Engineer: A loop phenylalanine stands out at this site on a KaiB family circadian clock protein from Aquisalimonas lutea, and our 85-residue minibinder gathers two helices around it.

The target is: MSQVQSANTTLTLFVTGRAPRSERARAHLHAILREIGRDVESVREIDLLQQPLLTIEYGIFATPALLREDTADSRTILYGDLSDNASLRRFLLESDQ

The starting binder is: QTKIRFQGLDEAEVIEYNKALIERLRVLASKGEISPSEVKKKSKNAFDEIVSGFKAQGKDTTNLEKIFDAYIDSDDFLFLPLEQQ

In silico complex, binder last:
């Protein structure tokens, strides 16, 4: 049986220190990941004010931002505090398609 | 290719964040750790993506575009010698 592999999907949450919207985004992301059975520990978190060179590398100039990299040339970004559960759930489940 | 979506990103927060980020990038550029031209190119690309996302949500982006353009064209952002102004 051919298994669908999602090993190349990478989730990175970009935050600004302890900003309230960044903290909300983290909380919403972790809650939805638990709801859909995904490992919250697999999400890389980058504080762009602590690592500003990564903002250049990834091209992310707004936070909070959730970056999903599906393949070498495919990425999708969801900007905002991730408060719309349906949109966040859809974003995360699209990586399985 | 990059697909962009928004759910609750605030215009004022984007502006505040970019001001703080640009200050950090200036320090790195003064140390020679990044190229001012690469910063400008990456910022332009990212700003275009953000604006496109707001437009896809039906938002008026006129004010945000003016602010992003000012960041890109600012001598403070570009770290250029006064001779190039």

How do they meet?

Analyst: That residue is the target's Phe61. Beside it, the binder's first strand pairs with the target strand running from Arg75 to Tyr79. Every structure and binding effect here is a prediction from modelled interfaces, not a measurement.

Engineer: The first variant combines Q7N, G8N, D10L and I50L. Binder Gln7 lies against target Leu78, Leu82 and Asp84, Gly8 and Asp10 skim target Arg21, and Ile50 touches target Phe61. What happens?

Analyst: Predicted affinity rises, and this becomes the current lead. Asn7 adds backbone hydrogen bonds with target Asp81 and Leu82, while Asn8 bonds to target Arg21 and Ser83. Leu10 rests on that arginine, and Leu50 reaches target Tyr79 as well as Phe61. Longer backbone pairing and fuller packing may both help, but no single swap can take the credit.

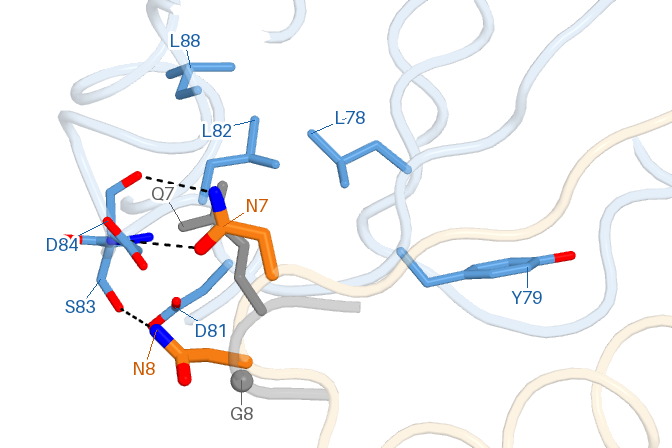
Q7N and G8N near target Tyr79, Asp81, Leu82 and Ser83, with old side chains gray, new ones orange and target residues blue. The close-ups each come from a single predicted structure, whose polar contacts are dashed; the text counts only contacts that most of the models share.

Engineer: What about L25N? Leu25, in the binder's first helix, leans on target Ile56.

Analyst: Predicted affinity falls. Asn25 only grazes target Pro52 and Ile56, and a polar amide is probably a poor cover for those nonpolar side chains.

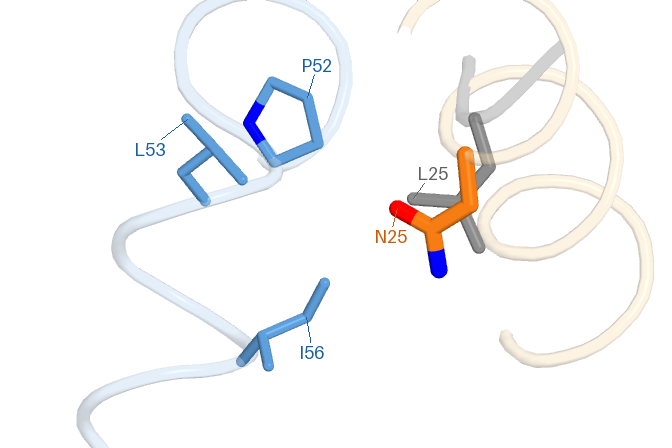
L25N beside target Pro52, Leu53 and Ile56.

Engineer: Take N7S, L9F, L10D and L28A together. Asn7 pairs with the target backbone, Leu9 sits on target Ala62, Tyr79 and Gly80, Leu10 on target Arg21, and Leu28 on target Leu53.

Analyst: The combination lowers predicted affinity. Ser7 lacks the backbone bond to target Leu82, Asp10 lets go of the arginine, and Ala28 hardly reaches its partner, although Phe9 keeps the same neighbors. The lost contacts could explain the fall, but their shares can't be separated.

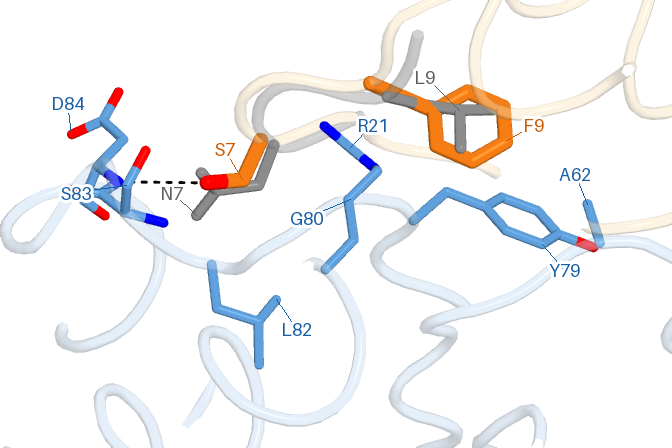
N7S and L9F among target Ala62, Tyr79, Gly80 and Leu82.

Engineer: And N8K? The binder's loop residue Asn8 hydrogen-bonds to target Ser83 and, through its backbone, to target Arg21.

Analyst: Predicted affinity holds about level, so the current lead stays. Lys8 keeps the backbone bond and loses the one to the serine, which suggests that the latter adds little.

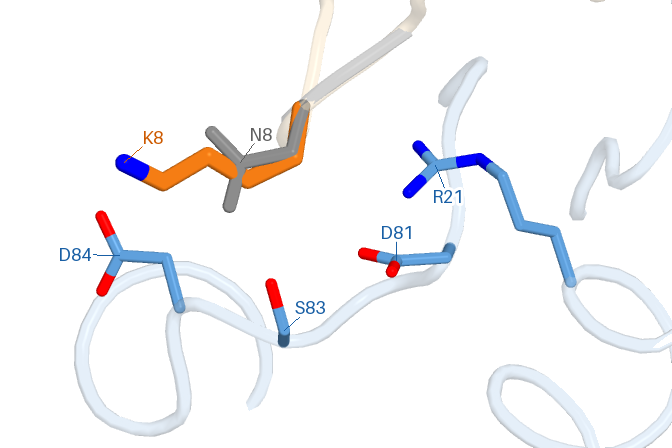
N8K with target Arg21, Asp81, Ser83 and Asp84.

Engineer: F6Y adds a hydroxyl to a ring on the binder's strand that rests against target Tyr79. How does it fare?

Analyst: There is a fall in predicted affinity. Tyr6 still meets the same tyrosine, so that contact doesn't explain it. Elsewhere, binder Val39 parts from target Ile56. Possibly the ring's surroundings accommodate a polar group badly.

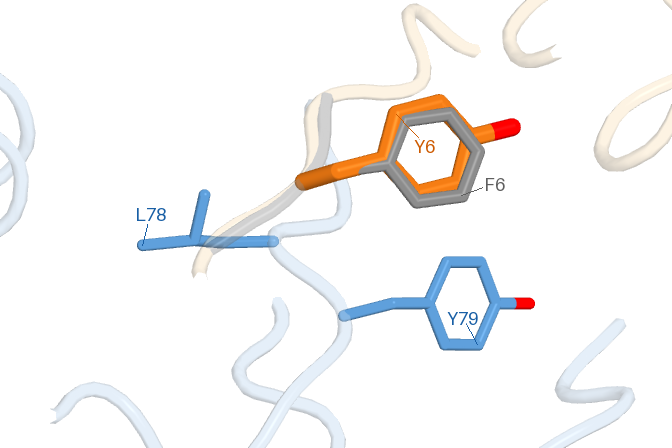
F6Y next to target Leu78 and Tyr79.

Engineer: What does L9E do? Leu9, in the loop after the binder's strand, covers target Ala62, Tyr79 and Gly80.

Analyst: Predicted affinity falls sharply. Glu9 gains a hydrogen bond to the backbone of target Gly80 but loses touch with Ala62. Stripping water from a carboxylate in this largely nonpolar spot probably costs more than the bond repays.

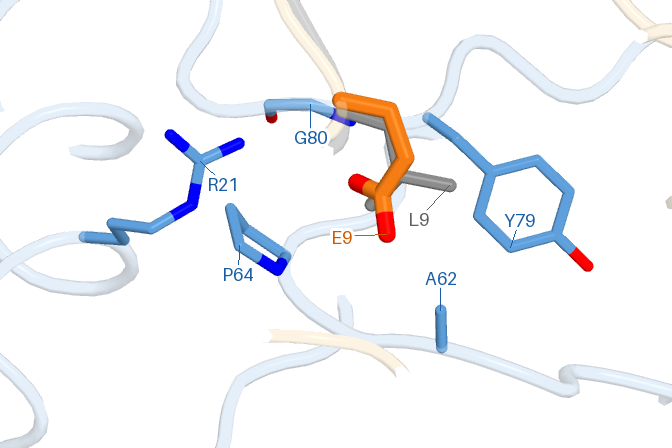
L9E near target Ala62, Tyr79 and Gly80.

Engineer: V39L enlarges a side chain in the binder's second helix that touches target Ile56. What follows?

Analyst: It brings predicted affinity down. Despite its size, Leu39 makes no consistent target contact, and binder Ile4 comes away from target Ile77. The different shape may disturb how the binder sits.

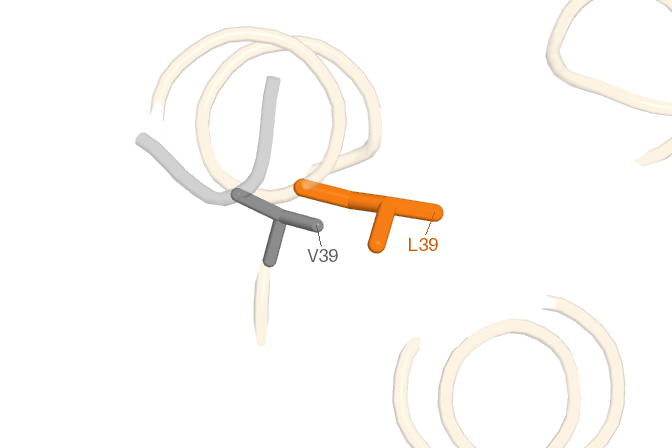
V39L, with the old binder laid onto the new pose and no target residue near enough to draw.

Engineer: Consider L9A, I34F, F47Y and L50E. Leu9 covers the patch around target Gly80, Ile34 touches target Leu53, and Phe47 and Leu50 meet target Phe61, with Leu50 also on target Tyr79.

Analyst: Predicted affinity falls steeply, and the binder has no reliable modelled placement from which to read new contacts. Polar groups beside the target's phenylalanine and a smaller side chain at binder position 9 are plausible causes, neither isolated here.

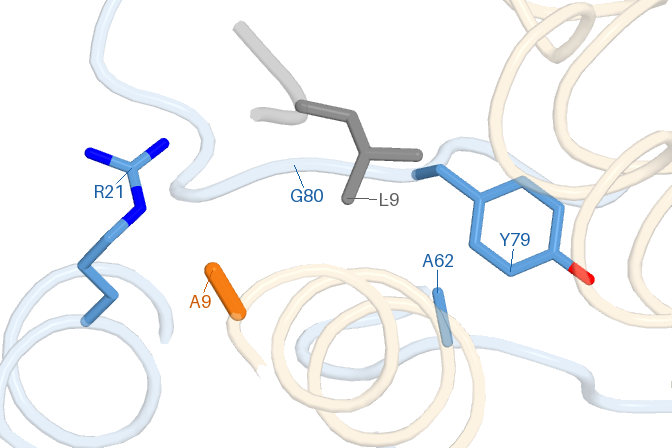
L9A, with the variant laid onto the earlier design's pose, near target Ala62, Tyr79 and Gly80.

Engineer: How about R5K? Binder Arg5 pairs with the backbone of target Ile77 and Tyr79, touches Thr76 there, and forms a salt bridge with target Glu94 close to the target's Arg68.

Analyst: Predicted affinity is essentially unchanged, and Arg5 stays. Lys5 preserves the pairing, packing and salt bridge without the close approach to a like charge. Either positive side chain seems to serve.

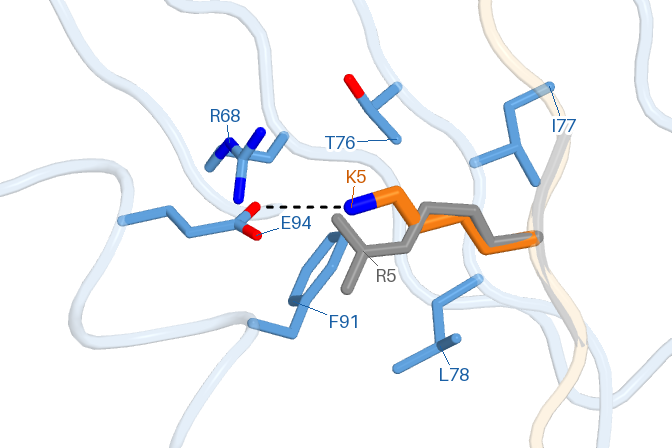
R5K among target Arg68, Thr76, Ile77 and Glu94.

Engineer: Y17F removes a hydroxyl in the binder's first helix. Tyr17 nestles among target Leu48, Ile60, Phe61, Ala62 and Thr63, hydrogen-bonding to target Thr55 and the Ile60 backbone.

Analyst: Predicted affinity rises strongly, making this the current lead. Phe17 gives up both hydrogen bonds and the contact with target Ile60, but keeps the other neighbors and packs against Thr55. Binder Leu21 also settles onto target Phe61. The pocket apparently prefers a plain ring, perhaps because those bonds never repaid the cost of burying the hydroxyl.

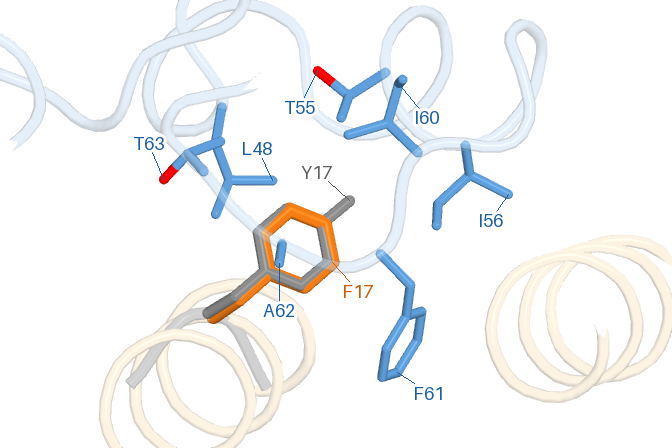
Y17F among target Leu48, Thr55, Ile60, Phe61 and Thr63.

Engineer: On that lead come T2Q, I4L, L9V and L50K. Thr2 touches target Arg75 and Ile77, Ile4 target Ile77 and Tyr79, Leu9 target Tyr79 and Gly80, and Leu50 target Phe61, Ala62 and Tyr79.

Analyst: The result is a large fall in predicted affinity, with no trustworthy arrangement of the complex. A lysine charge between the target's aromatic rings is a reasonable suspect, though the other swaps may contribute.

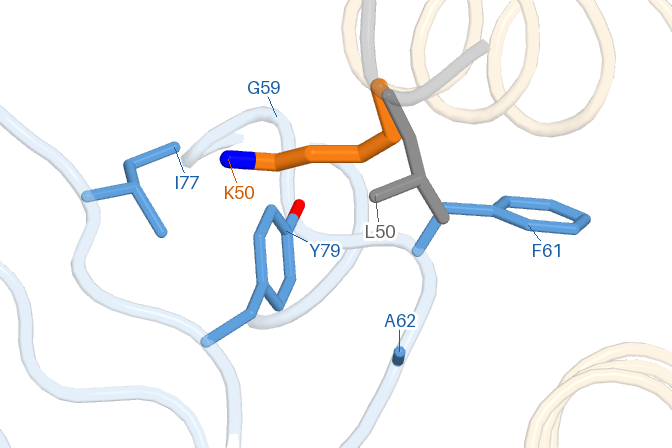
L50K, with the variant laid onto the earlier design's pose, beside target Phe61, Ala62 and Tyr79.

Engineer: What of K3T? Binder Lys3 makes backbone bonds with target Arg75 and Ile77 and lies against Thr76 between them.

Analyst: Predicted affinity falls. Thr3 retains all those contacts, and threonine generally suits strands, so the cause is unclear.

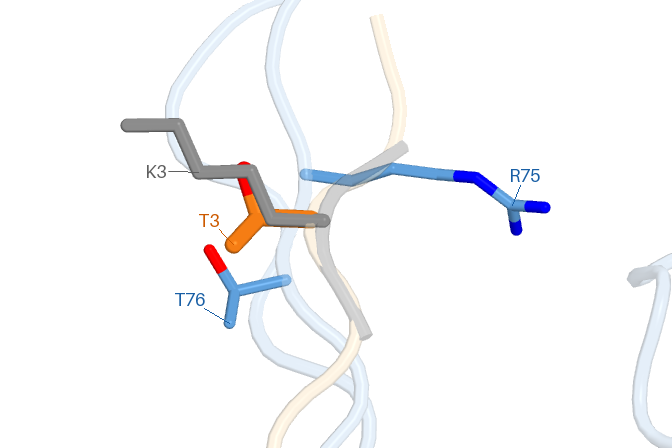
K3T alongside target Arg75 and Thr76.

Engineer: R5K returns, now with Phe17 in the binder. Arg5 still pairs with the target strand and bridges to target Glu94.

Analyst: Predicted affinity stays about where it is, and the swap isn't carried forward. Lys5 again keeps the pairing and salt bridge, consistent with charge mattering more than the shape of the tip.

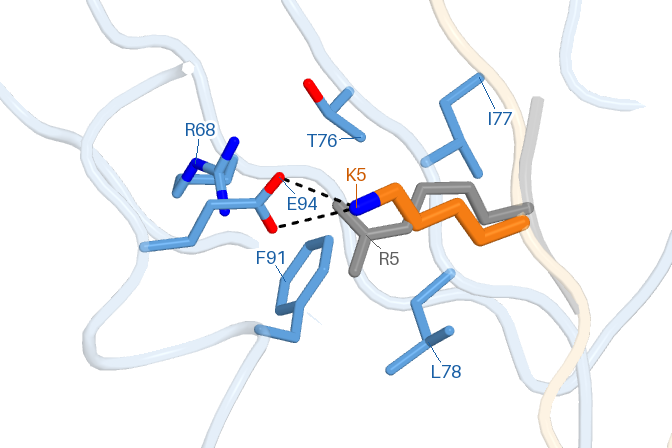
R5K with target Arg68, Thr76 and Glu94.

Engineer: Then R5L, L10D, R26Y and G53A. Arg5 has that bridge and Leu10 rests on target Arg21, while binder Arg26 and Gly53 have no regular partner on the target.

Analyst: Here predicted affinity falls a long way. Leu5 keeps the backbone pairing but cannot form the bridge, Asp10 only brushes the arginine, and Tyr26 and Ala53 remain without steady contacts. The missing bridge and packing are likely contributors, although effects on the binder's fold can't be excluded.

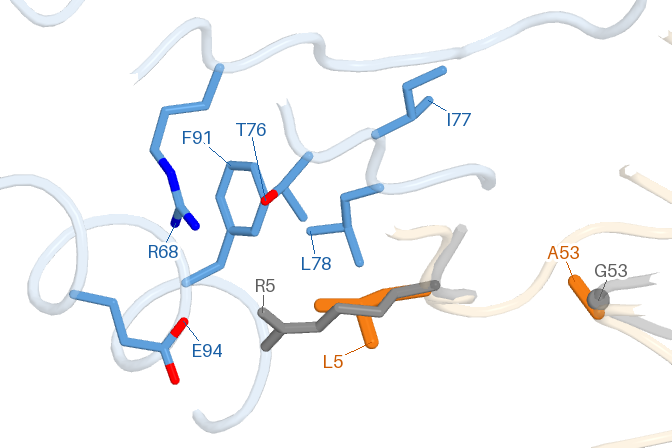
R5L and G53A, with target Arg68, Thr76 and Glu94 drawn.

Engineer: E49R reverses a charge in the binder's second helix, where Glu49 has no lasting target contact. Does it register?

Analyst: It does, as a fall in predicted affinity. Arg49 just skims target Gly59, and binder Thr2 loses its hydrogen bond to target Arg75. The local contacts offer no clear explanation.

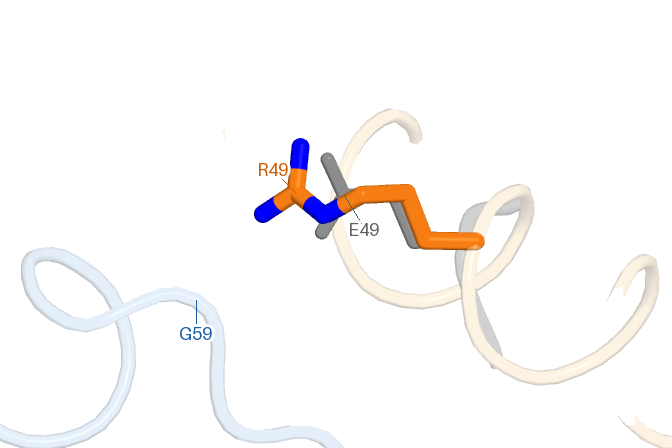
E49R near target Gly59.

Engineer: And F6H, where binder Phe6 lies against target Tyr79?

Analyst: Predicted affinity falls heavily, even though His6 still touches that tyrosine. Both more polar rings tried here do worse, which suggests that the position needs hydrophobicity, whether for the interface or for the binder's own core.

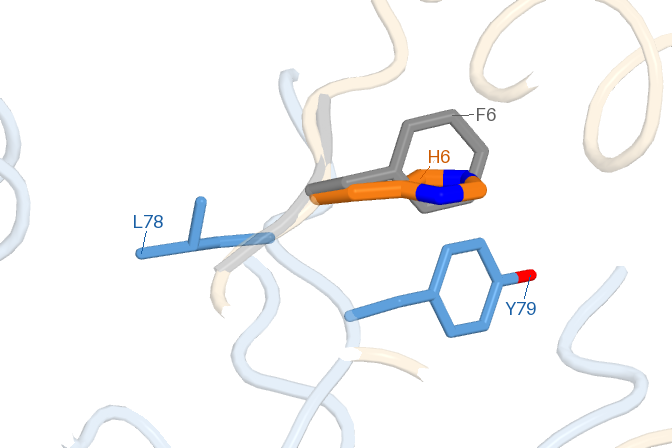
F6H next to target Leu78 and Tyr79.

Engineer: What does L28A do alone? Binder Leu28 leans on target Leu53.

Analyst: Predicted affinity hardly moves, and the current lead keeps Leu28. Ala28 makes only glancing contact, so this bit of packing appears dispensable. That points toward the other swaps in the earlier combination containing L28A, though the lead has changed since.

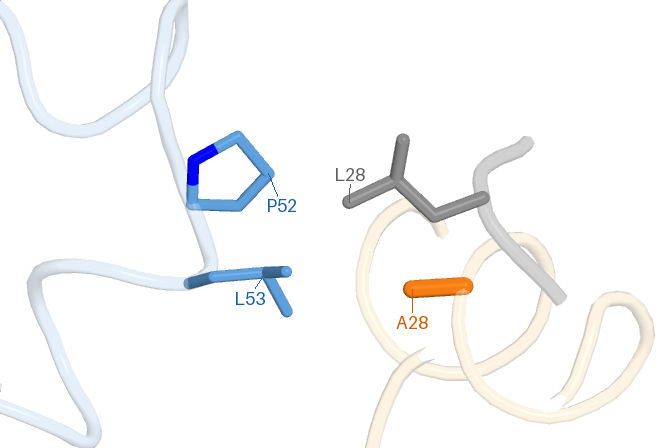
L28A beside target Pro52 and Leu53.

Engineer: Another variant has T2D, L9I, E13L and A20N. Thr2 hydrogen-bonds to target Arg75, Leu9 covers target Tyr79 and Gly80, Glu13 forms a salt bridge with target Arg21, and Ala20 touches target Leu49.

Analyst: Predicted affinity falls sharply, and the binder's placement is too uncertain to describe contacts. Leucine can't maintain the salt bridge and isoleucine may fit the loop differently, but the cause remains unresolved.

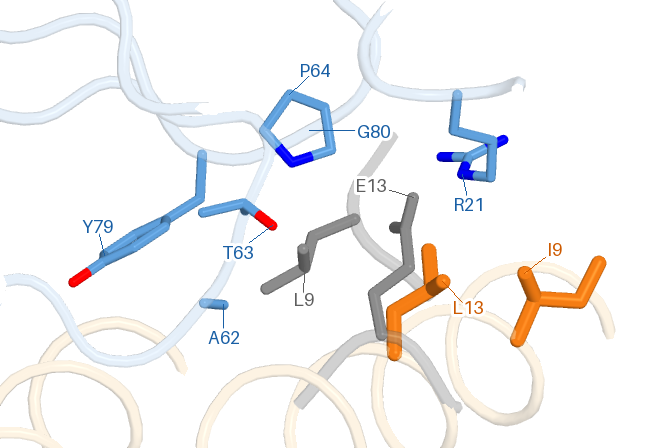
E13L and L9I, with the variant laid onto the earlier design's pose, near target Arg21, Tyr79 and Gly80.

Engineer: Which design comes out best overall?

Analyst: The one carrying Q7N, G8N, D10L, Y17F and I50L. Its predicted affinity is far above the start's, and its interface is modelled with confidence.

Its sequence is: QTKIRFNNLLEAEVIEFNKALIERLRVLASKGEISPSEVKKKSKNAFDELVSGFKAQGKDTTNLEKIFDAYIDSDDFLFLPLEQQ

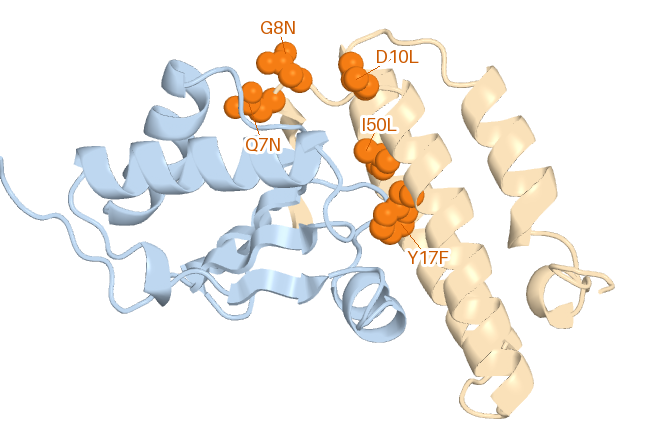
The whole final complex, with the target pale blue, the binder pale orange and side chains that differ from the start as orange spheres.

Engineer: So what does this target want from a binder?

Analyst: The predictions favor a strand, binder residues 1 to 7, paired along the target's backbone as far as Leu82, with arginine or lysine at position 5 facing target Glu94. They favor Asn7, Asn8, Leu10 and Leu50 as a group in the binder, with Leu10 and Glu13 meeting target Arg21.

Above all, they favor nonpolar cover for target Phe61 and Tyr79. Binder Phe17, Leu21 and Phe47 surround the former, Ile4, Phe6 and Leu9 meet the latter, and Leu50 spans both. Positions 8 and 28 tolerate lysine and alanine respectively.

They disfavor a ring hydroxyl at binder position 17, more polar rings at 6, a carboxylate at 9 and, on evidence from combined swaps only, charge at 50. They also favor keeping binder Lys3, Leu25, Val39 and Glu49 over the replacements tried, even though the last three make no steady target contact in the final model.